Mutations at the interface between a nanobody and ClpS

The nanobody covered a mixed surface on ClpS, the ATP-dependent Clp protease adaptor protein from Leptospiraceae: an aspartate-rich loop, and helices bearing aromatic, aliphatic and acidic side chains. All structures and binding effects described here were computed, and none was measured.

Target sequence: MTGAGVSQPSILEETEVRPRRNDGPWKVVLWDDDFHTYEYVIEMLMDVCQMPWEKAFQHAVEVDTKKKTIVFSGELEHAEFVHERILNYGPDPRMSSSKGSMTATLEQ

Starting nanobody sequence: EVQLLESGGGEVQPGGSLRLSCAASGFTFSINMMSWYRQAPGKQREWVSVITSGGRAYYAESVKGRFTISRDNAKNTLYLQMSSLRAEDTAVYYCTSLDPSVSIGSDTDYYWGQGTLVTVKP

Backbone model:
């Protein structure tokens, strides 16, 4: 008797893998690397996320110590904008080994 | 050989004041960012304050208006003036040093002192 109660539309909706765009806050995750300085991360986060210096510093420390940090959480369109800005911010001019932007992912 | 030696901790009543010092050696003090962190028993270490090489100071929200960070580059010494102390300020306080030109990778060269205990009696 138990299987009939959950058989139809709600199961199909769940198994069809809903688009991520509407399922809650979207996170932009910044990942550590060896090619960007603390100064770069602070400047980039202040510019891209418009956060105060001390919050950008705390994120720089967090990504260094815990390998990643969530730098934005909110609606998809804003998260996509932040994500794109990070990926296009460019190399750290302070490091000759820096060849491009930091890695960021868009996650739910 | 980087050394950071904190001092000035002790026992104090609520509302009281303490001044912490951190004597630094083994690096170019004037170009580093200097910070205070603290760790209460059973809790994770938390950031308290940072002062940049240019002397700009920033604070955790929980200590704004009560704590003042300063540095004396001629003496290679970092300070934390604590006032209006509360029981929740009880912790071991650590001095840290960070060269902001190093990468944020897992091998970041930042340095920690041994800590100085601050106890605010209830």
């Amino acid at each position: 008797m138990t299987g009939a109660g959950v058989s139809q539309p709600s199961i199909l909706e769940e198994t069809e893998v809903r688009p991520r765009r509407n399922d809650g806050p979207w996170k932009v995750v910044l990942w550590d690397d060896d090619f960007h300085t603390y100064e770069y991360v602070i400047e980039m986060l202040m510019d891209v996320c418009q956060m105060p210096w001390e919050k950008a510093f705390q994120h720089a420390v967090e990504v260094d110590t815990k390998k990643k940090t969530i730098v934005f959480s909110g609606e998809l369109e804003h998260a996509e904008f932040v994500h794109e800005r990070i990926l296009n911010y460019g190399p750290d001019p302070r490091m000759s080994s820096s060849k491009g932007s930091m890695t960021a992912t868009l996650e739910q | 050989e980087v050394q950071l030696l904190e001092s000035g901790g002790g026992e104090v009543q609520p509302g009281g004041s303490l001044r912490l010092s951190c004597a630094a050696s083994g690096f170019t003090f004037s170009i580093n960012m200097m910070s205070w962190y603290r760790q209460a028993p059973g809790k994770q270490r938390e950031w308290v304050s940072v002062i940049t090489s240019g002397g700009r100071a920033y604070y955790a929200e929980s200590v704004k208006g009560r704590f003042t960070i300063s540095r004396d580059n001629a003496k290679n010494t970092l300070y934390l003036q604590m006032s209006s102390l509360r029981a929740e300020d009880t912790a071991v306080y650590y001095c840290t040093s960070l060269d902001p030109s190093v990468s944020i990778g897992s091998d970041t060269d930042y340095y920690w002192g041994q800590g100085t205990l601050v106890t605010v009696k209830p």

Residues are numbered sequentially along each chain, without an antibody numbering scheme. In the starting model, binder residues M33 in CDR1, W47 in the framework, and V50, T52 and Y58 in CDR2 covered a helical patch formed by target W53, E54, F57 and Q58. In CDR3, L98 rested on target Y38 and F57, and I104 lay against target D32, Y38, V41, V63 and M102. The backbones of binder P100, V102, I104 and G105 were hydrogen-bonded to those of target E39, Y38, H36 and D33, respectively. Each candidate was made from the best design so far and compared with it.

The predicted verdict on P100H/S103F, both in CDR3, was reduced binding. Binder P100 had bonded to the backbone of target E39, and S103 had touched target D34 and M95. The candidate could not be placed reliably on the target, so its contacts were unknown and neither mutation could be singled out. The starting design was kept.

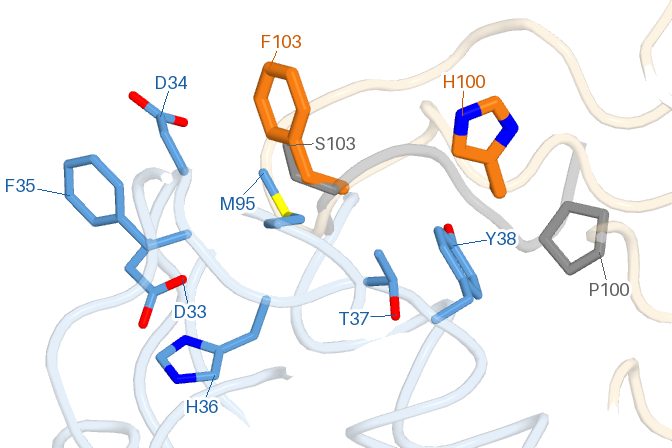
P100H/S103F near target D33 to Y38 and M95, with old side chains in gray, new ones in orange and target residues in blue. Throughout, dashed lines are the polar contacts of just the one model drawn; the discussion ignores those that don't recur across predictions.

Compared with the starting design, S35M in CDR1 produced much tighter predicted binding. The serine had only grazed target F57, whereas methionine lay against both W53 and F57. Its long, flexible, nonpolar side chain probably filled space beside these rings that serine could not reach. CDR3 also gained contacts: binder I104 met target D33, and the backbones of binder D107 and T108 bonded to target D64. S35M was carried forward.

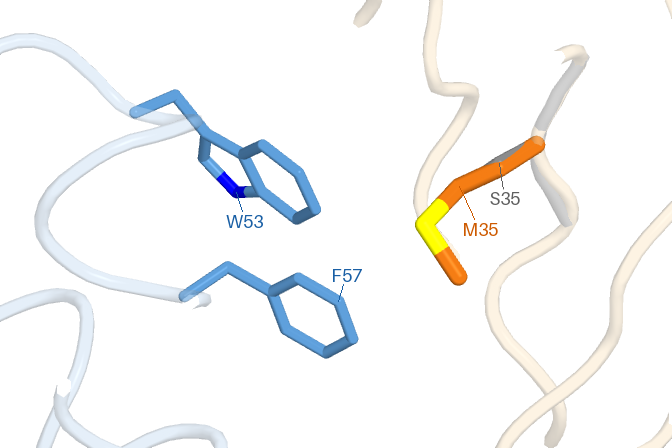
S35M beside target W53 and F57, with the old binder laid onto the new pose.

Y110Q in CDR3 seemed to enhance the modelled affinity. Both tyrosine and glutamine contacted target F57, and the hydrogen bond from binder T108 to target D64 disappeared, so the contacts did not explain the gain. The position evidently did not need an aromatic ring. Y110Q joined S35M in the best design so far.

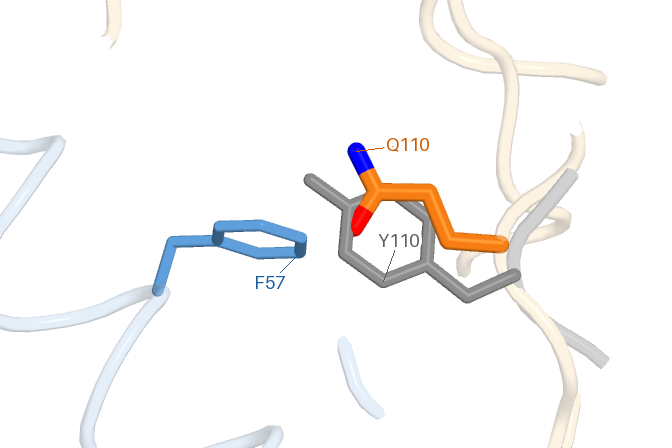
Y110Q beside target F57.

The CDR3 mutation D107N was computed to be neutral for binding. The aspartate had placed a negative charge close to target D64, and asparagine removed that charge while keeping the backbone hydrogen bond to the same residue. Any relief of repulsion was apparently too small to matter alone, and the candidate was set aside.

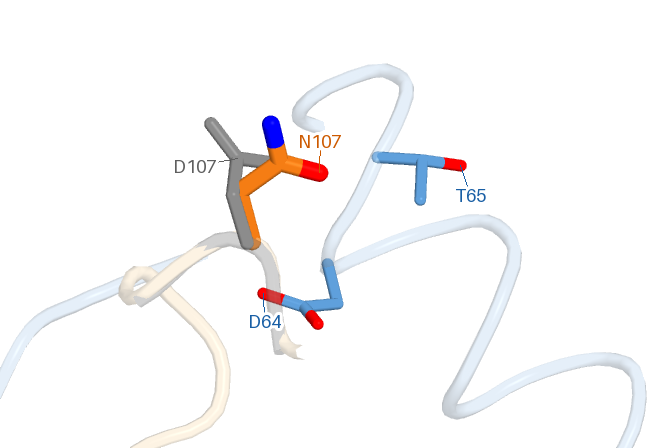
D107N near target D64 and T65.

For P100L/I104V, the prediction was greatly reduced binding. Binder P100, by now bonded to the backbones of target Y38 and E39, gave way to a leucine that merely rested on Y38. Valine at 104 lost the backbone bond to target H36 and lay against Y38, F57 and V61, away from most of the isoleucine's partners. Binder M33 and M35 left target F57, and binder L98 left target Y38. The pattern suggested a displaced CDR3, and the pair was discarded.

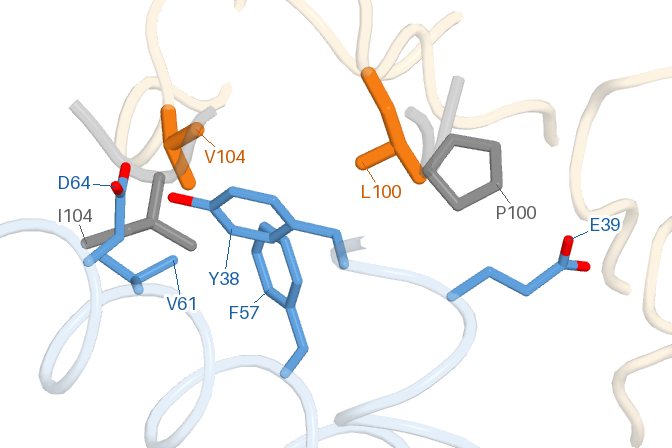
P100L/I104V with target Y38, E39, F57, V61 and D64, the old binder laid onto the new pose.

Relative to the best design so far, P100L/G105S in CDR3 gave looser predicted binding. Leucine contacted target Y38 and F57 and kept the backbone bond to E39, but not that to Y38. Where glycine had paired with target D33 backbone to backbone, serine bonded to the D33 backbone and to D34. Neighbouring CDR3 residues gained contacts too, but binder M33 lost target I42, and both CDR1 methionines lost target F57. The added polar contacts may not have repaid this loss of nonpolar packing, and neither mutation was kept.

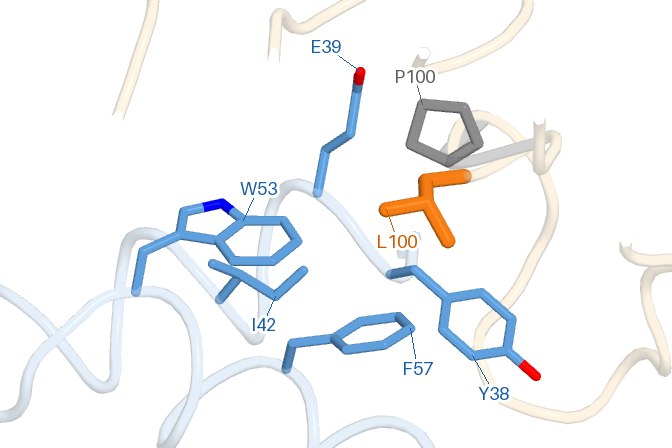
P100L among target Y38, E39, I42, W53 and F57.

L98I/D107L, also in CDR3, appeared to diminish the computed affinity. Isoleucine still touched target Y38 and F57, and leucine at 107 removed the negative charge while preserving the backbone bond to target D64. The losses lay elsewhere: binder V102, I104 and Q110 no longer packed against target Y38, D33 and F57, respectively. The candidate was dropped.

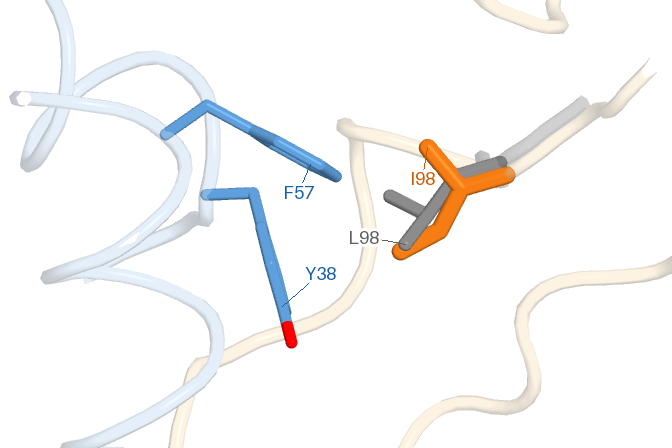
L98I beside target Y38 and F57.

On its own, L98I was predicted to destabilize binding. It retained the leucine's partners, target Y38 and F57, but reproduced the losses at binder V102, I104 and Q110, so D107L was not needed to account for them. Isoleucine branches closer to the backbone than leucine, which may have shifted the rest of the loop. L98 stayed.

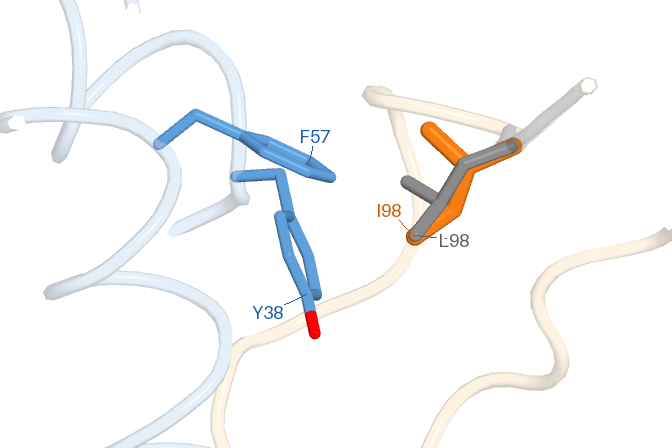
L98I with target Y38 and F57.

The computed verdict on M33V in CDR1 was sharply reduced binding. Methionine had spanned target I42, W53 and F57, while the shorter valine reached only W53. Binder T52 gained contact with target W53, but binder M35 and W47 lost theirs, and binder Y58 parted from target M46. The reach of M33 probably helped seat the surrounding residues on this hydrophobic patch, and it was retained.

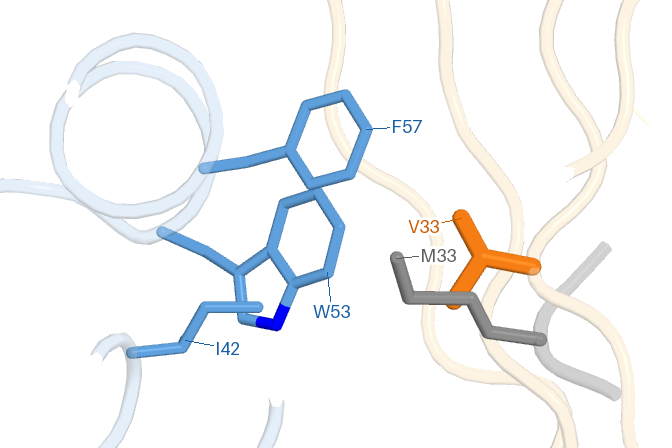
M33V near target I42, W53 and F57.

Against the best design so far, I104V/D107N produced tighter modelled binding. Valine kept the backbone bond to target H36 and the nonpolar contacts with Y38, V41 and V63, while giving up the isoleucine's contacts with D32, D33 and M102. Asparagine again removed the charge beside target D64 and kept its backbone bond. Since D107N alone had been neutral, the gain seemed to require valine, either by itself or together with asparagine. A smaller side chain may have fitted more easily beside the acidic loop, provided CDR3 stayed in place. Both mutations were carried forward.

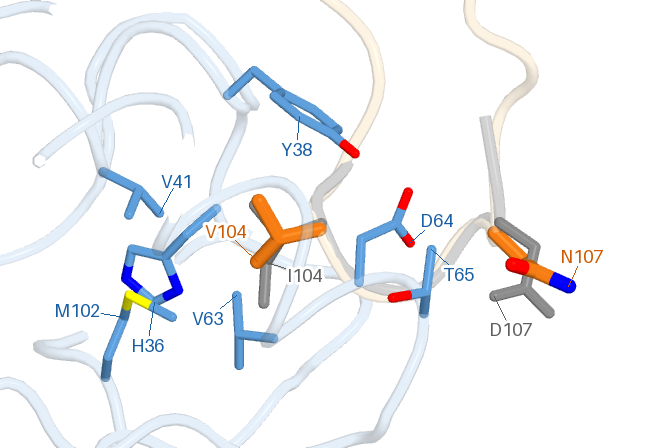
I104V/D107N with target H36, Y38, V41, V63, D64 and M102.

V102L in CDR3 seemed to leave the predicted affinity intact. Leucine preserved the backbone bond to target Y38 but lost the valine's packing against that residue, suggesting that this side-chain contact contributed little. V102 was kept.

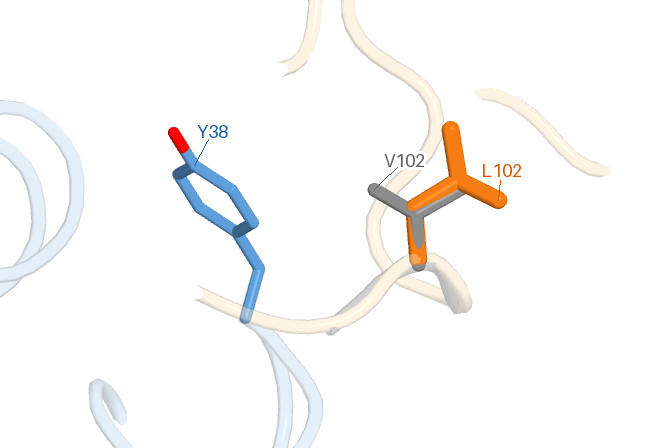
V102L beside target Y38.

The candidate L98F/P100L was computed to be strongly destabilizing for binding. Phenylalanine kept contact with target Y38 and F57, and leucine at 100 kept the proline's backbone bonds while adding contacts with target Y38, I42 and F57. Only the packing of binder T108 on target Y38 was lost, so the contacts hardly explained so large a drop. The pair was not adopted.

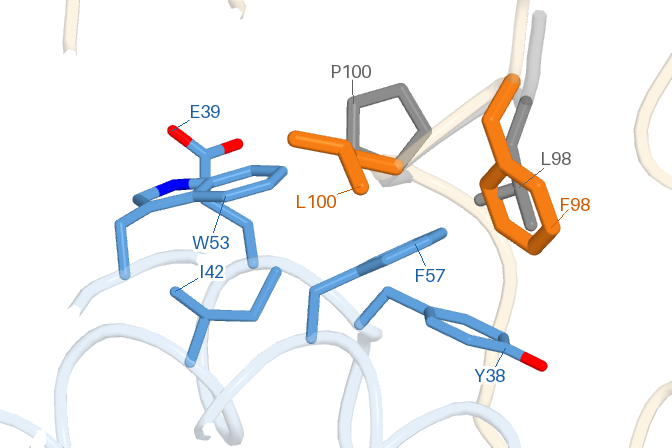
L98F/P100L among target Y38, E39, I42, W53 and F57.

For G105S alone, the predicted verdict was unchanged binding. Glycine had offered only a backbone bond to target D33. Serine touched target D32 and D33 and formed hydrogen bonds with the D33 backbone, D34 and D64. Such bonds can yield little net benefit because they replace bonds to water, which may have been the case here. Glycine remained.

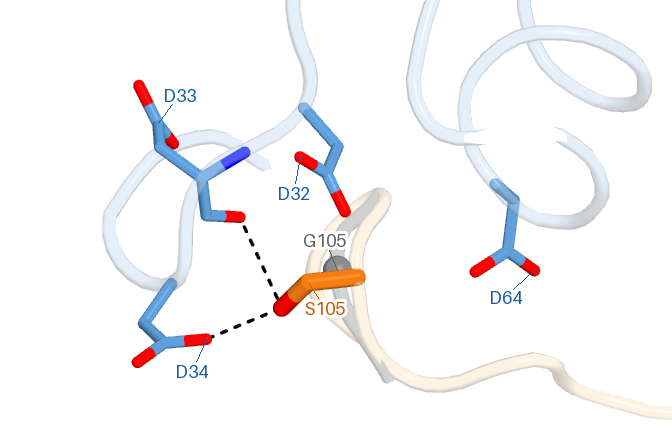
G105S near target D32, D33, D34 and D64.

T108G in CDR3, compared with the best design so far, gave equivalent computed binding. Threonine had by this stage been resting on target Y38 and bonding through its backbone to target D64. Glycine kept only the bond, so the side chain appeared dispensable, but the mutation was not taken up.

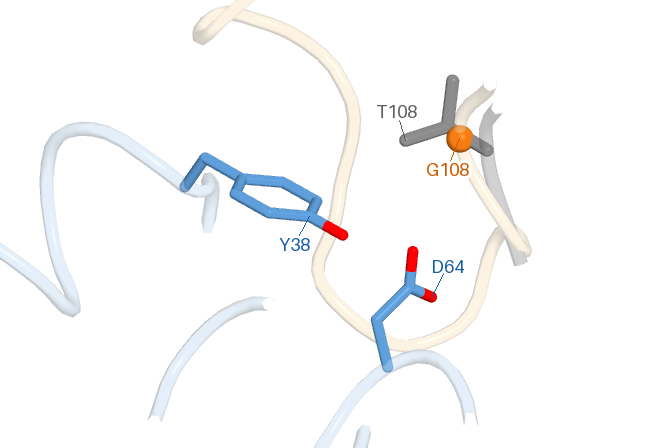
T108G with target Y38 and D64.

P100L by itself appeared to diminish the modelled affinity greatly. The backbone bonds to target Y38 and E39 persisted and leucine packed against both residues, while binder Q110 lost target F57. These modest changes did not account for the size of the effect. Proline restricts backbone rotation, and it plausibly held CDR3 in a shape suited to the target. This result made P100L the likely liability in the earlier pairs containing it, and proline was retained.

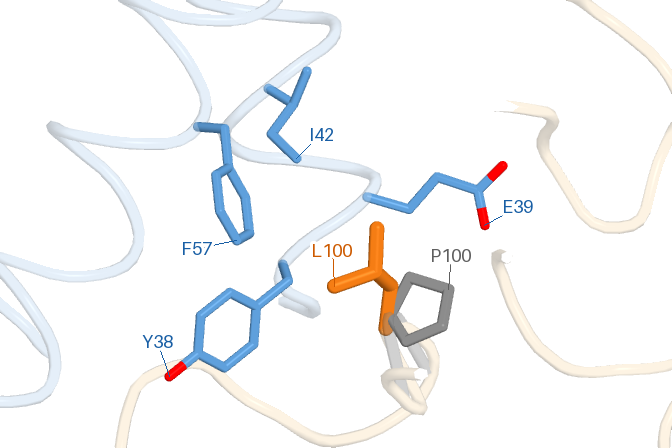
P100L near target Y38, E39, I42 and F57.

The combination P100L/V102L was predicted to be highly destabilizing for binding. The nanobody adopted a different pose, in which L100 lay on target Y38 and F57 without the proline's backbone bonds. Binder L102 made no consistent contact, whereas valine had both touched and bonded to target Y38. Since V102L alone had been tolerated, the missing proline was the likelier cause. The candidate was discarded.

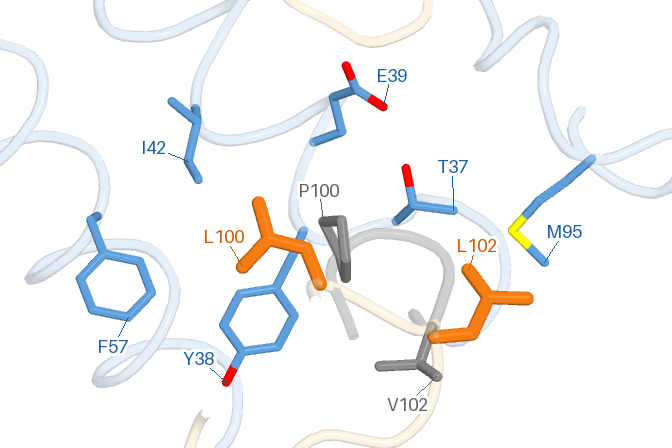
P100L/V102L with target T37, Y38, E39, I42, F57 and M95.

The modelled verdict on L98F alone was unchanged binding. Phenylalanine contacted target Y38 but not the leucine's other partner, F57, and binder T108 lost its packing on target Y38. Position 98 could thus accommodate a nonpolar ring, which further implicated P100L in the result for L98F/P100L. Leucine was kept.

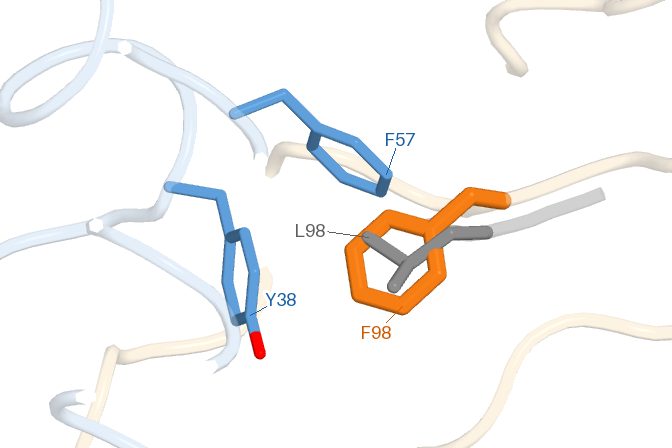
L98F beside target Y38 and F57.

P100L/G105S, this time made in the design containing V104 and N107, produced much looser predicted binding. Leucine kept the backbone bonds to target Y38 and E39 and packed against both, while serine exchanged the glycine's bond to target D33 for one to D34. Binder S53, V104 and S106 gained contacts with target E39, A60 and Y38, respectively. However, both CDR1 methionines again left target F57, and binder L98 left target Y38. As before, the new contacts apparently could not compensate, and the pair was dropped.

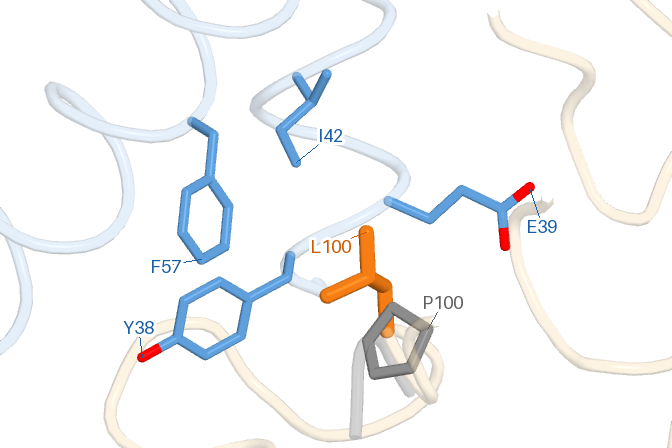
P100L with target Y38, E39, I42 and F57.

L98Y/N107D seemed to diminish the computed affinity severely. Tyrosine kept the leucine's contacts with target Y38 and F57 and added a hydrogen bond to Y38, while aspartate restored the negative charge near target D64. Binder T108 and Q110 lost their packing on target Y38 and F57, respectively. A hydroxyl in a nonpolar site, renewed repulsion or both could have been responsible, as neither mutation was tried alone in this design. Neither was adopted.

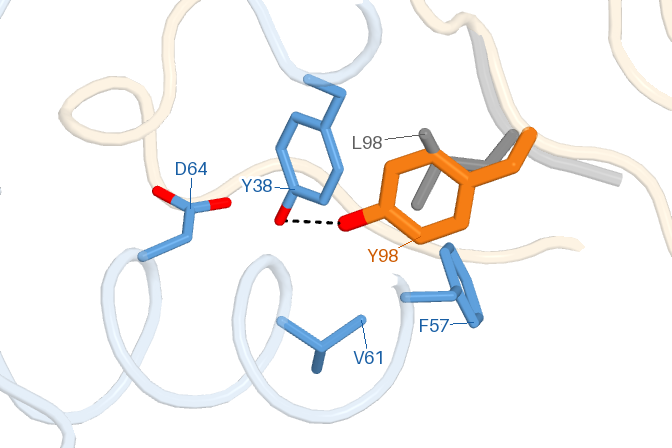
L98Y near target Y38, F57, V61 and D64.

The best design overall carried S35M/I104V/D107N/Y110Q. It was predicted to bind far better than the starting nanobody, and its interface was modelled with confidence.

Final sequence: EVQLLESGGGEVQPGGSLRLSCAASGFTFSINMMMWYRQAPGKQREWVSVITSGGRAYYAESVKGRFTISRDNAKNTLYLQMSSLRAEDTAVYYCTSLDPSVSVGSNTDQYWGQGTLVTVKP

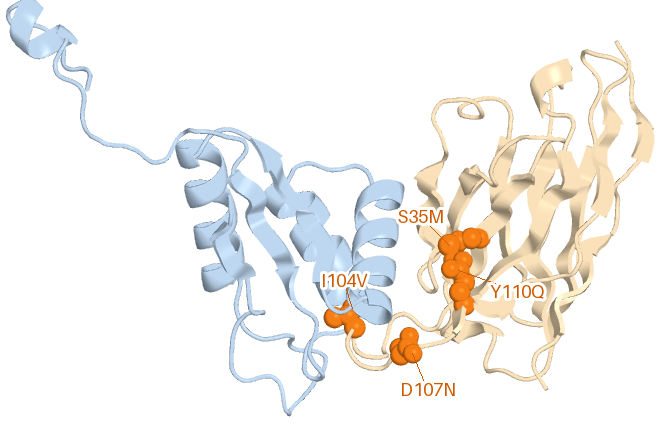
The final complex, with the target in pale blue, the binder in pale orange and the side chains changed by S35M/I104V/D107N/Y110Q as orange spheres.

Taken together, the predictions favored long, flexible, nonpolar side chains over target W53 and F57, supplied by binder M33 and M35 and flanked by W47, V50 and Y58. They also favored a CDR3 whose backbone bonded to target D33, H36, Y38, E39 and D64, with proline at binder position 100. Leucine or phenylalanine suited position 98 against target Y38. Valine at 104, facing target Y38, V41 and V63, was favored in combination with uncharged asparagine at 107, and glutamine was preferred to tyrosine at 110. Binder positions 102, 105 and 108 tolerated the single mutations tried, without benefit. The predictions argued against shortening M33 to valine, placing isoleucine at 98, pairing tyrosine at 98 with aspartate at 107, and replacing P100, even where the replacement added contacts with the target.